Side chains at the interface of a minibinder and a bacterial RNA-binding protein

The target was a bacterial RNA-binding protein, or possibly one domain of it, with this sequence: MVELEKVLLNLVTPMVEEANSLDVRQMPSLNENEIILYVYAKSEDVARLIGRQGSMASALRQMMSIASRIEDKKITIKFETLTL

The starting design was a 94-residue minibinder: EESFEEFIEEIEEISEKGGGKLAKLLRRLIKKLEQRGVPEAAIESMMELVVLEVVAALEDDDDDDDDDAVEELESAIADALKFAAPFQRLRQSQ

Backbone model:
Amino acid sequence: MVELEKVLLNLVTPMVEEANSLDVRQMPSLNENEIILYVYAKSEDVARLIGRQGSMASALRQMMSIASRIEDKKITIKFETLTL
Amino acid sequence: EESFEEFIEEIEEISEKGGGKLAKLLRRLIKKLEQRGVPEAAIESMMELVVLEVVAALEDDDDDDDDDAVEELESAIADALKFAAPFQRLRQSQ
Repeated sequence: MVELEKVLLNLVTPMVEEANSLDVRQMPSLNENEIILYVYAKSEDVARLIGRQGSMASALRQMMSIASRIEDKKITIKFETLTL
Repeated sequence: EESFEEFIEEIEEISEKGGGKLAKLLRRLIKKLEQRGVPEAAIESMMELVVLEVVAALEDDDDDDDDDAVEELESAIADALKFAAPFQRLRQSQ
């Protein structure tokens, strides 16, 4: 069984400036065939994780699509700016 | 030494006929990722996903045919190399 939160965290950690503010969590989904992963980071790091024209986010989603095939579930990755 | 060899050994143990070929492809991928500046922790996570996909392909195939596993590995290699492109930017910012 793949620990998706750990895998995603390891992929994004080298991409951010404020790794101490970085957090990855799996959130509950109403659809049992879906896994939703949230990446929380500071505003500048969220922009970095999305990248120009979404290129960084696309690369992350391509890599995580391997897990989607293994788990036979749709994996959705969302980026959120940390709030107070 | 041990950070990536575990993945290679797993492939070789599961594949009786094609293990050497798959292992060679994996070693090439790791070398290419290292050359492109992908951090070791990211490489480990990428290898975890790649190996799991290959293992699943080998276990689902009742035939002793490595071609499906090789195709899955080649697809995973393409995905991993696309992921490596963003790290070239990080390297420039060093």

The site was mostly helical. It offered a hydrophobic surface formed by target V7, L11, P14, M15, M56, A59, L60, M63, I66 and I70, together with polar residues such as N10, Q62 and R69. The binder met it mainly through its third helix, including M46 and L49, and its fourth, including A80, F83 and F87. All structures and binding outcomes described here were computed predictions, not measurements. Each mutant was made from the best design so far and compared with it.

The first mutant, L49Y, underperformed the starting design in silico by a wide margin. Binder L49 had nestled among target V7, M63, I66 and A67, whereas the tyrosine version had no reliable binding pose. A rigid ring with a polar hydroxyl was probably a poor fit for this hydrophobic space.

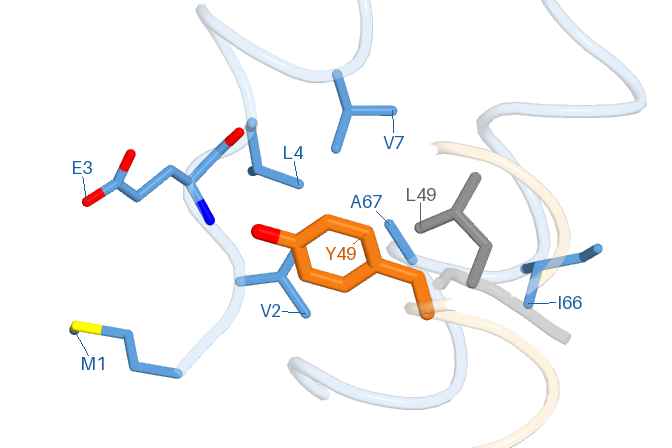
L49Y is overlaid on the earlier pose near target V7, I66 and A67, with the old side chain gray, the new one orange and target residues blue. Throughout, dashed lines are the polar contacts of just the one model drawn; only those that persist from model to model count as bonds in the text.

K82E with L90Y underperformed in silico. Binder K82 had only grazed target A59 and Q62, and L90 had rested against target M15. The mutant could not be placed on the target with confidence, so the charge reversal and the larger, more polar ring both remained possible causes.

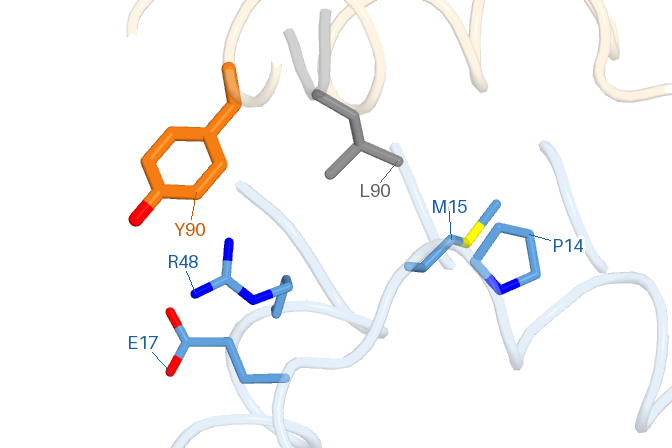
L90Y is overlaid on the earlier pose beside target P14, M15 and R48.

P86L outperformed the starting design in silico and became the best design so far. Leucine lay against target M56, as proline had. Binder K82 gained a hydrogen bond to target Q62, while S45 lost touch with target L11. Proline lacks the backbone hydrogen that helical bonding requires, so replacing it may have steadied the fourth helix.

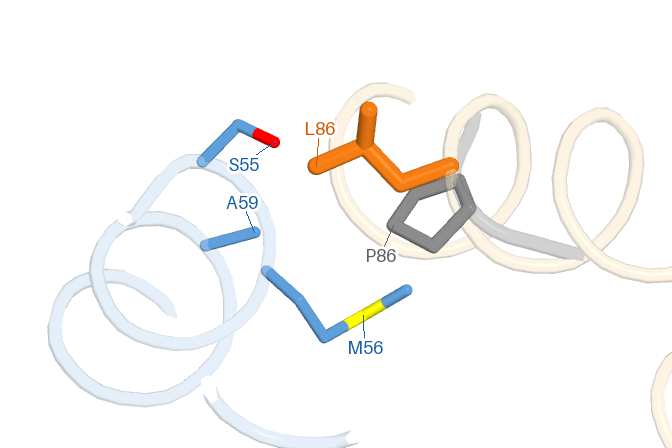
P86L is shown with target S55, M56 and A59.

Combining P39V and M46A gave a mutant that underperformed badly in silico. Binder P39, in a loop, had touched target P14, and M46 had reached target L11 and M63. No dependable pose remained. Alanine may have left a hydrophobic gap, and valine may have loosened the loop, but the effects could not be separated.

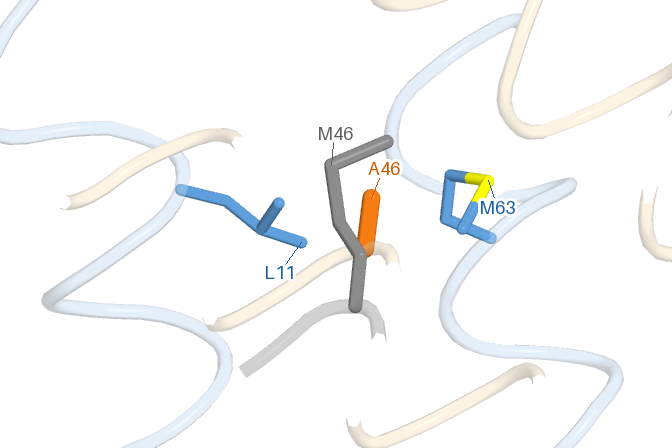
M46A is shown with target L11 and M63.

The A42T and S45W mutant underperformed in silico. Binder A42 had sat against target L11, but threonine only brushed N10, L11 and P14. Tryptophan kept serine's contact with target V7 and a hydrogen bond to N10, and added packing on K6 and N10. Binder M46, however, lost target L11. The added bulk may have eased the helix away from that hydrophobic residue.

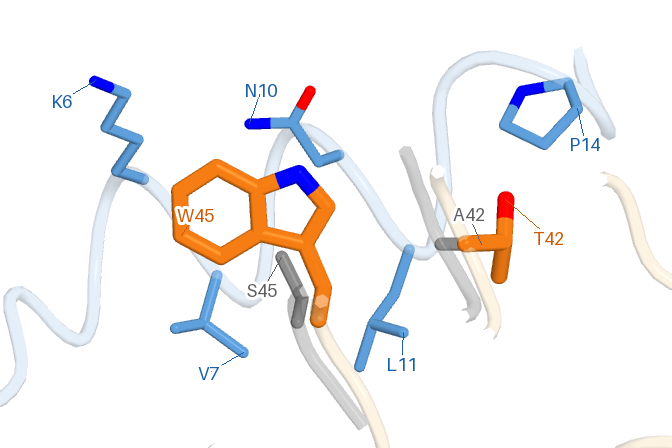
S45W and A42T are shown with target K6, V7, N10, L11 and P14.

L52E together with A84G underperformed severely in silico. Glutamate still lay against target V2 and I70, as leucine had, and binder position 84 had no lasting target contact before or after. The hydrogen bond from binder K82 to target Q62 disappeared. These modest changes hardly explained the drop, though a charge beside hydrophobic groups and a helix-weakening glycine were both plausible costs.

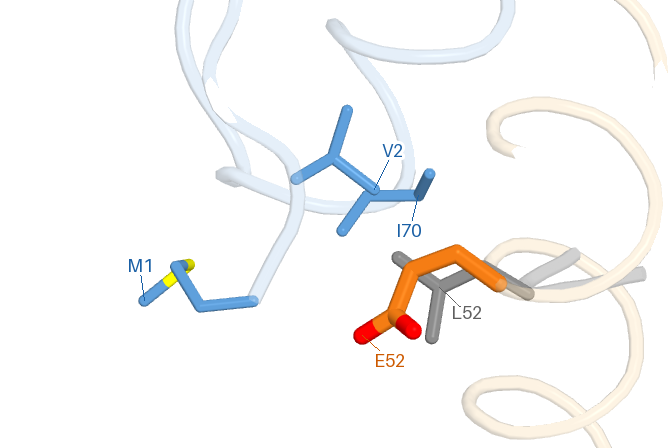
L52E is shown with target M1, V2 and I70.

E53S with D79K outperformed the P86L design in silico, and both mutations were carried forward. Binder E53 had touched target I66 and formed a salt bridge with R69; serine contacted I70 instead. Binder D79, by then only skimming target Q62, M63 and I66, became a lysine that packed against Q62 and I66 and hydrogen bonded to S65. Binder A56 and A57 also settled against target R69, and E48 against V2. Lysine's long, polar-tipped chain seemed suited to this mixed surface, and serine may have allowed a closer approach, but neither was tested alone.

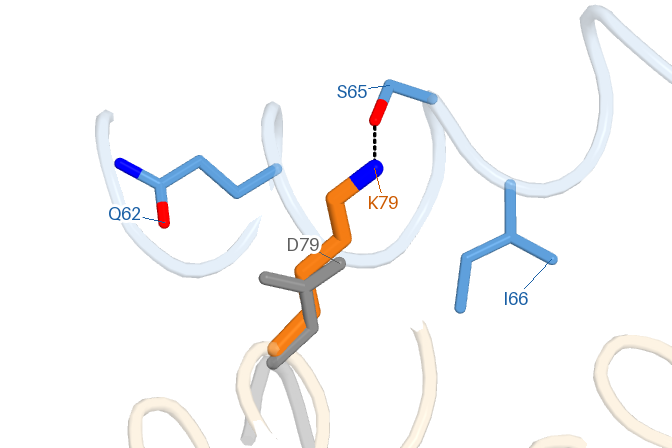
D79K is shown with target Q62, S65 and I66.

A57T performed about the same in silico as the best design so far and was not kept. Alanine's packing on target R69 gave way to a hydrogen bond from threonine. Binder S53 gained contact with that arginine while E72 lost it, so the mutation apparently just exchanged one set of interactions for another.

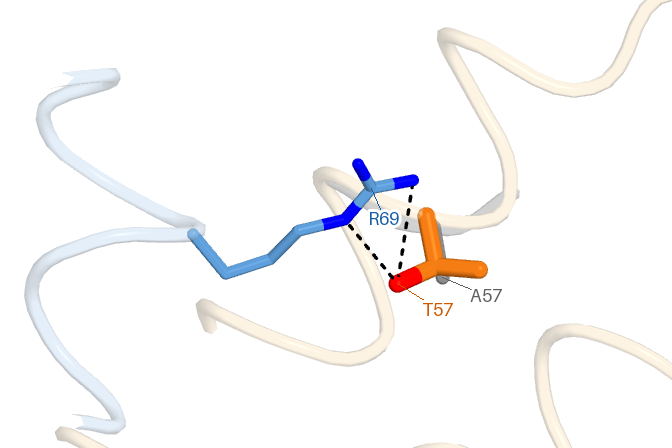
A57T is shown with target R69.

F83I also made little difference in silico and was set aside. Binder F83 had covered target L11, M15, A59 and L60. Isoleucine kept A59 and L60 and reached M63 in place of the other two. Binder E48 lost target V2, and A57 and E72 lost R69. Position 83 seemed to accept a hydrophobic side chain without a ring.

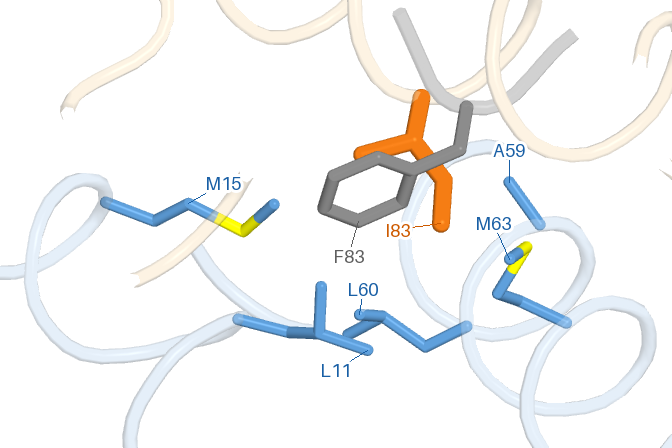
F83I is shown with target L11, M15, A59, L60 and M63.

A80K paired with F83L underperformed heavily in silico. Binder A80 had sat against target M63, next to the hydrophobic patch under F83, and the mutant had no credible pose. Since isoleucine had been tolerated at 83, suspicion fell mainly on the long, charged lysine at 80.

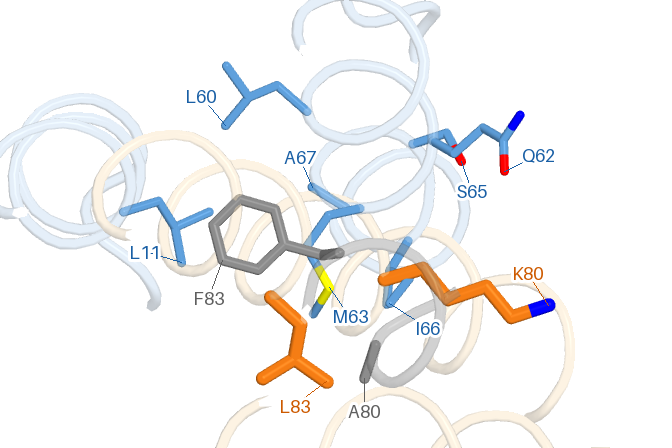
F83L and A80K are overlaid on the earlier pose near target L11, L60, M63 and I66.

With S45W and A80W, the design underperformed greatly in silico. Binder S45 had touched target V7 and hydrogen bonded to N10, and A80 had touched M63, but the mutant's placement was uncertain. An earlier mutant containing W45 had retained its pose, which suggested, without proving, that position 80 had no room for tryptophan.

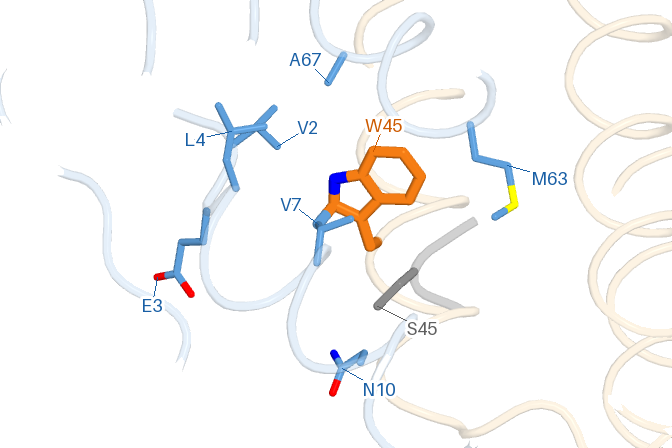
S45W is shown with target V2, L4, V7, N10 and M63.

The A80E and F83K mutant underperformed in silico, again by a large margin and without a trustworthy pose. The original alanine and phenylalanine had together covered target L11, M15, A59, L60 and M63. Burying charges there would strip them of water without offering polar partners, a likely reason for the loss.

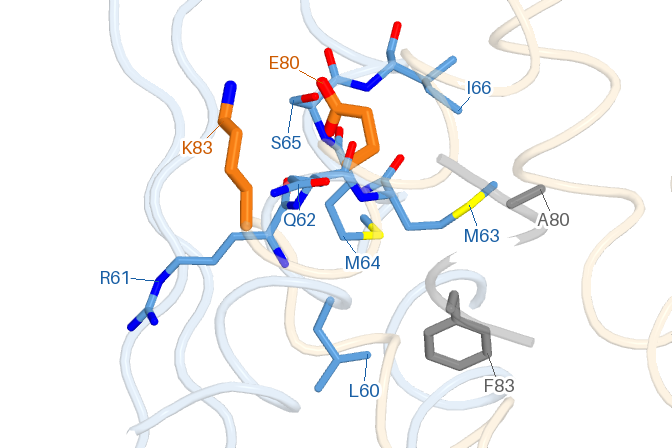
F83K and A80E are overlaid on the earlier pose near target L60, Q62, M63 and I66.

A57P with F83L came out roughly level in silico and was not adopted. Proline touched target R69 as alanine had, while leucine kept all of phenylalanine's partners and added target M63. Binder S45, L52 and A56 gained target L11, A67 and I70 respectively, while E48 lost V2, and A56 and E72 lost R69. Leucine's acceptability here strengthened the case against A80K in the earlier pairing.

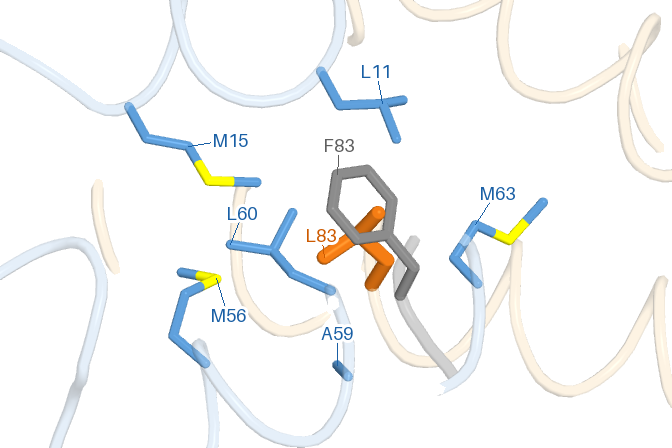
F83L is shown with target L11, M15, A59, L60 and M63.

L86F neither outperformed nor underperformed appreciably in silico, so leucine stayed. Binder L86 had contacted only target M56, whereas the ring also spread over M15, S55 and A59. The broader contact brought no clear predicted benefit, suggesting that size mattered little at this position.

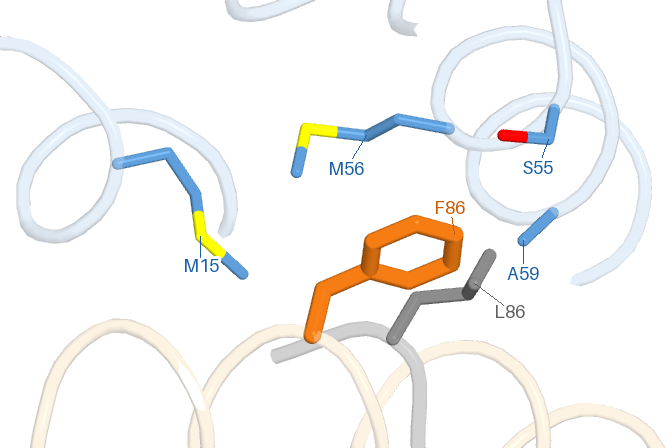
L86F is shown with target M15, S55, M56 and A59.

A41E with S53F underperformed in silico. Binder position 41 made only glancing contact with target N10 in either form. At 53, serine's contact with target I70 was replaced by a ring against I66 and R69. Binder A57 and E72 lost target R69, and E48 lost V2. The ring may have crowded this area, but F83I had shed the same contacts without penalty, so the cause was uncertain.

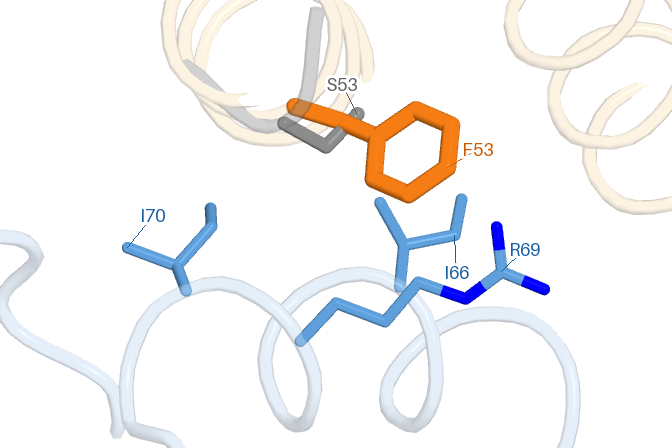
S53F is shown with target I66, R69 and I70.

L86A with L90F outperformed the best design so far in silico and replaced it. Alanine still touched target M56, and phenylalanine kept leucine's contact with M15 while adding R48. The hydrogen bond from binder K82 moved from target Q62 to S58, and F83 lost M15. An aromatic ring can pack well against both methionine and arginine, and alanine, a good helix former, may have left it room. The gain belonged to the pair.

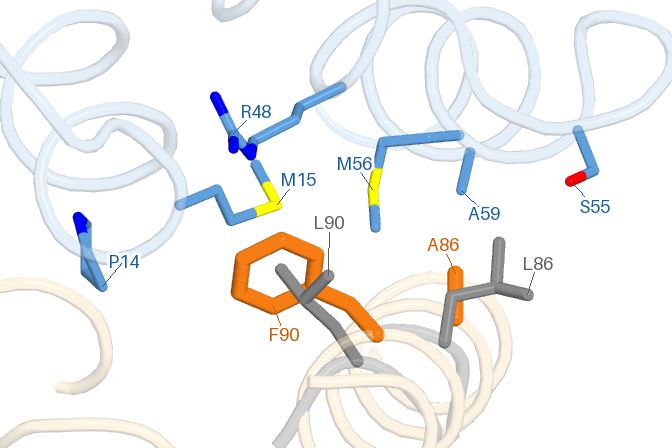
L90F and L86A are shown with target M15, R48 and M56.

V50I combined with K79P underperformed in silico. Binder V50 had barely reached target M63 and I66; isoleucine packed against M63, and F83 regained target M15. Proline at 79 touched target Q62 and M63 but gave up lysine's contact with I66 and its hydrogen bond to S65. Those losses, or a distorted helix, probably outweighed the new packing.

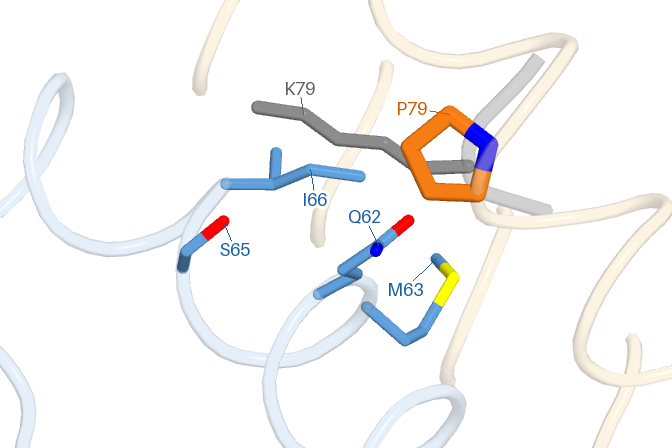
K79P is shown with target Q62, M63, S65 and I66.

The K82G and F90W mutant underperformed in silico. Binder K82 had hydrogen bonded to target S58 and lain along A59 and Q62, whereas glycine scarcely touched A59. Tryptophan kept target M15 but exchanged R48 for M56, and binder A42 regained target L11. Either the missing lysine or the larger ring could have been responsible.

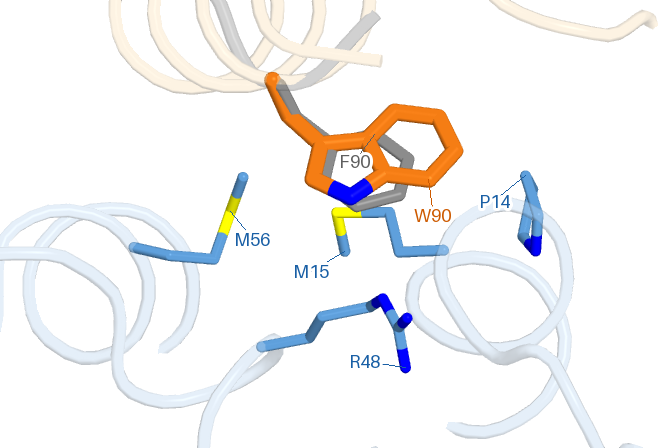
F90W is shown with target P14, M15, R48 and M56.

The best design overall was therefore the one reached with L86A and L90F. Relative to the start it carried E53S, D79K, P86A and L90F. It far outperformed the starting design in silico, and its interface was predicted with confidence.

Its sequence was: EESFEEFIEEIEEISEKGGGKLAKLLRRLIKKLEQRGVPEAAIESMMELVVLSVVAALEDDDDDDDDDAVEELESAIAKALKFAAAFQRFRQSQ

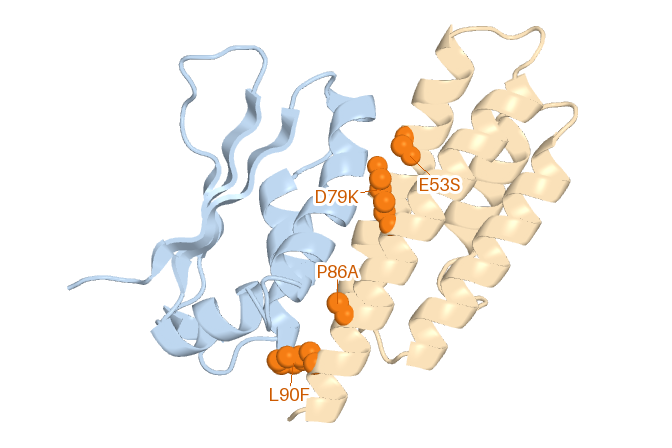
The whole final complex is shown with the target pale blue, the binder pale orange and side chains that differ from the start as orange spheres.

For this target, the predictions favored a hydrophobic center. Binder M46 covered target L11 and M63, L49 met V7 and I66, and L52 met V2 and I70. Binder A80 lay against target M63, and every mutant with a larger residue there did far worse, though each carried a second mutation. Position 83, over target L11 and L60, accepted phenylalanine, isoleucine or leucine. Binder P39 and F87 covered target P14, with F87 also on M15. Position 86 did better without proline and needed no bulk, while phenylalanine at 90, paired with alanine at 86, reached target M15 and R48.

Around that center, the favored design used serine at binder position 45 to hydrogen bond to target N10, and lysines at 79 and 82 to reach S65 and S58. It had small residues at 53, 56 and 57 near target R69 and I70, with binder E72 forming a salt bridge to R69. The predictions argued against tyrosine at 49 and, less directly because the mutations came in pairs, against charges at 52, 80 or 83, large rings at 45, 53 or 80, a shortened side chain at 46, and glycine or proline at the fourth-helix positions 79, 82 and 84.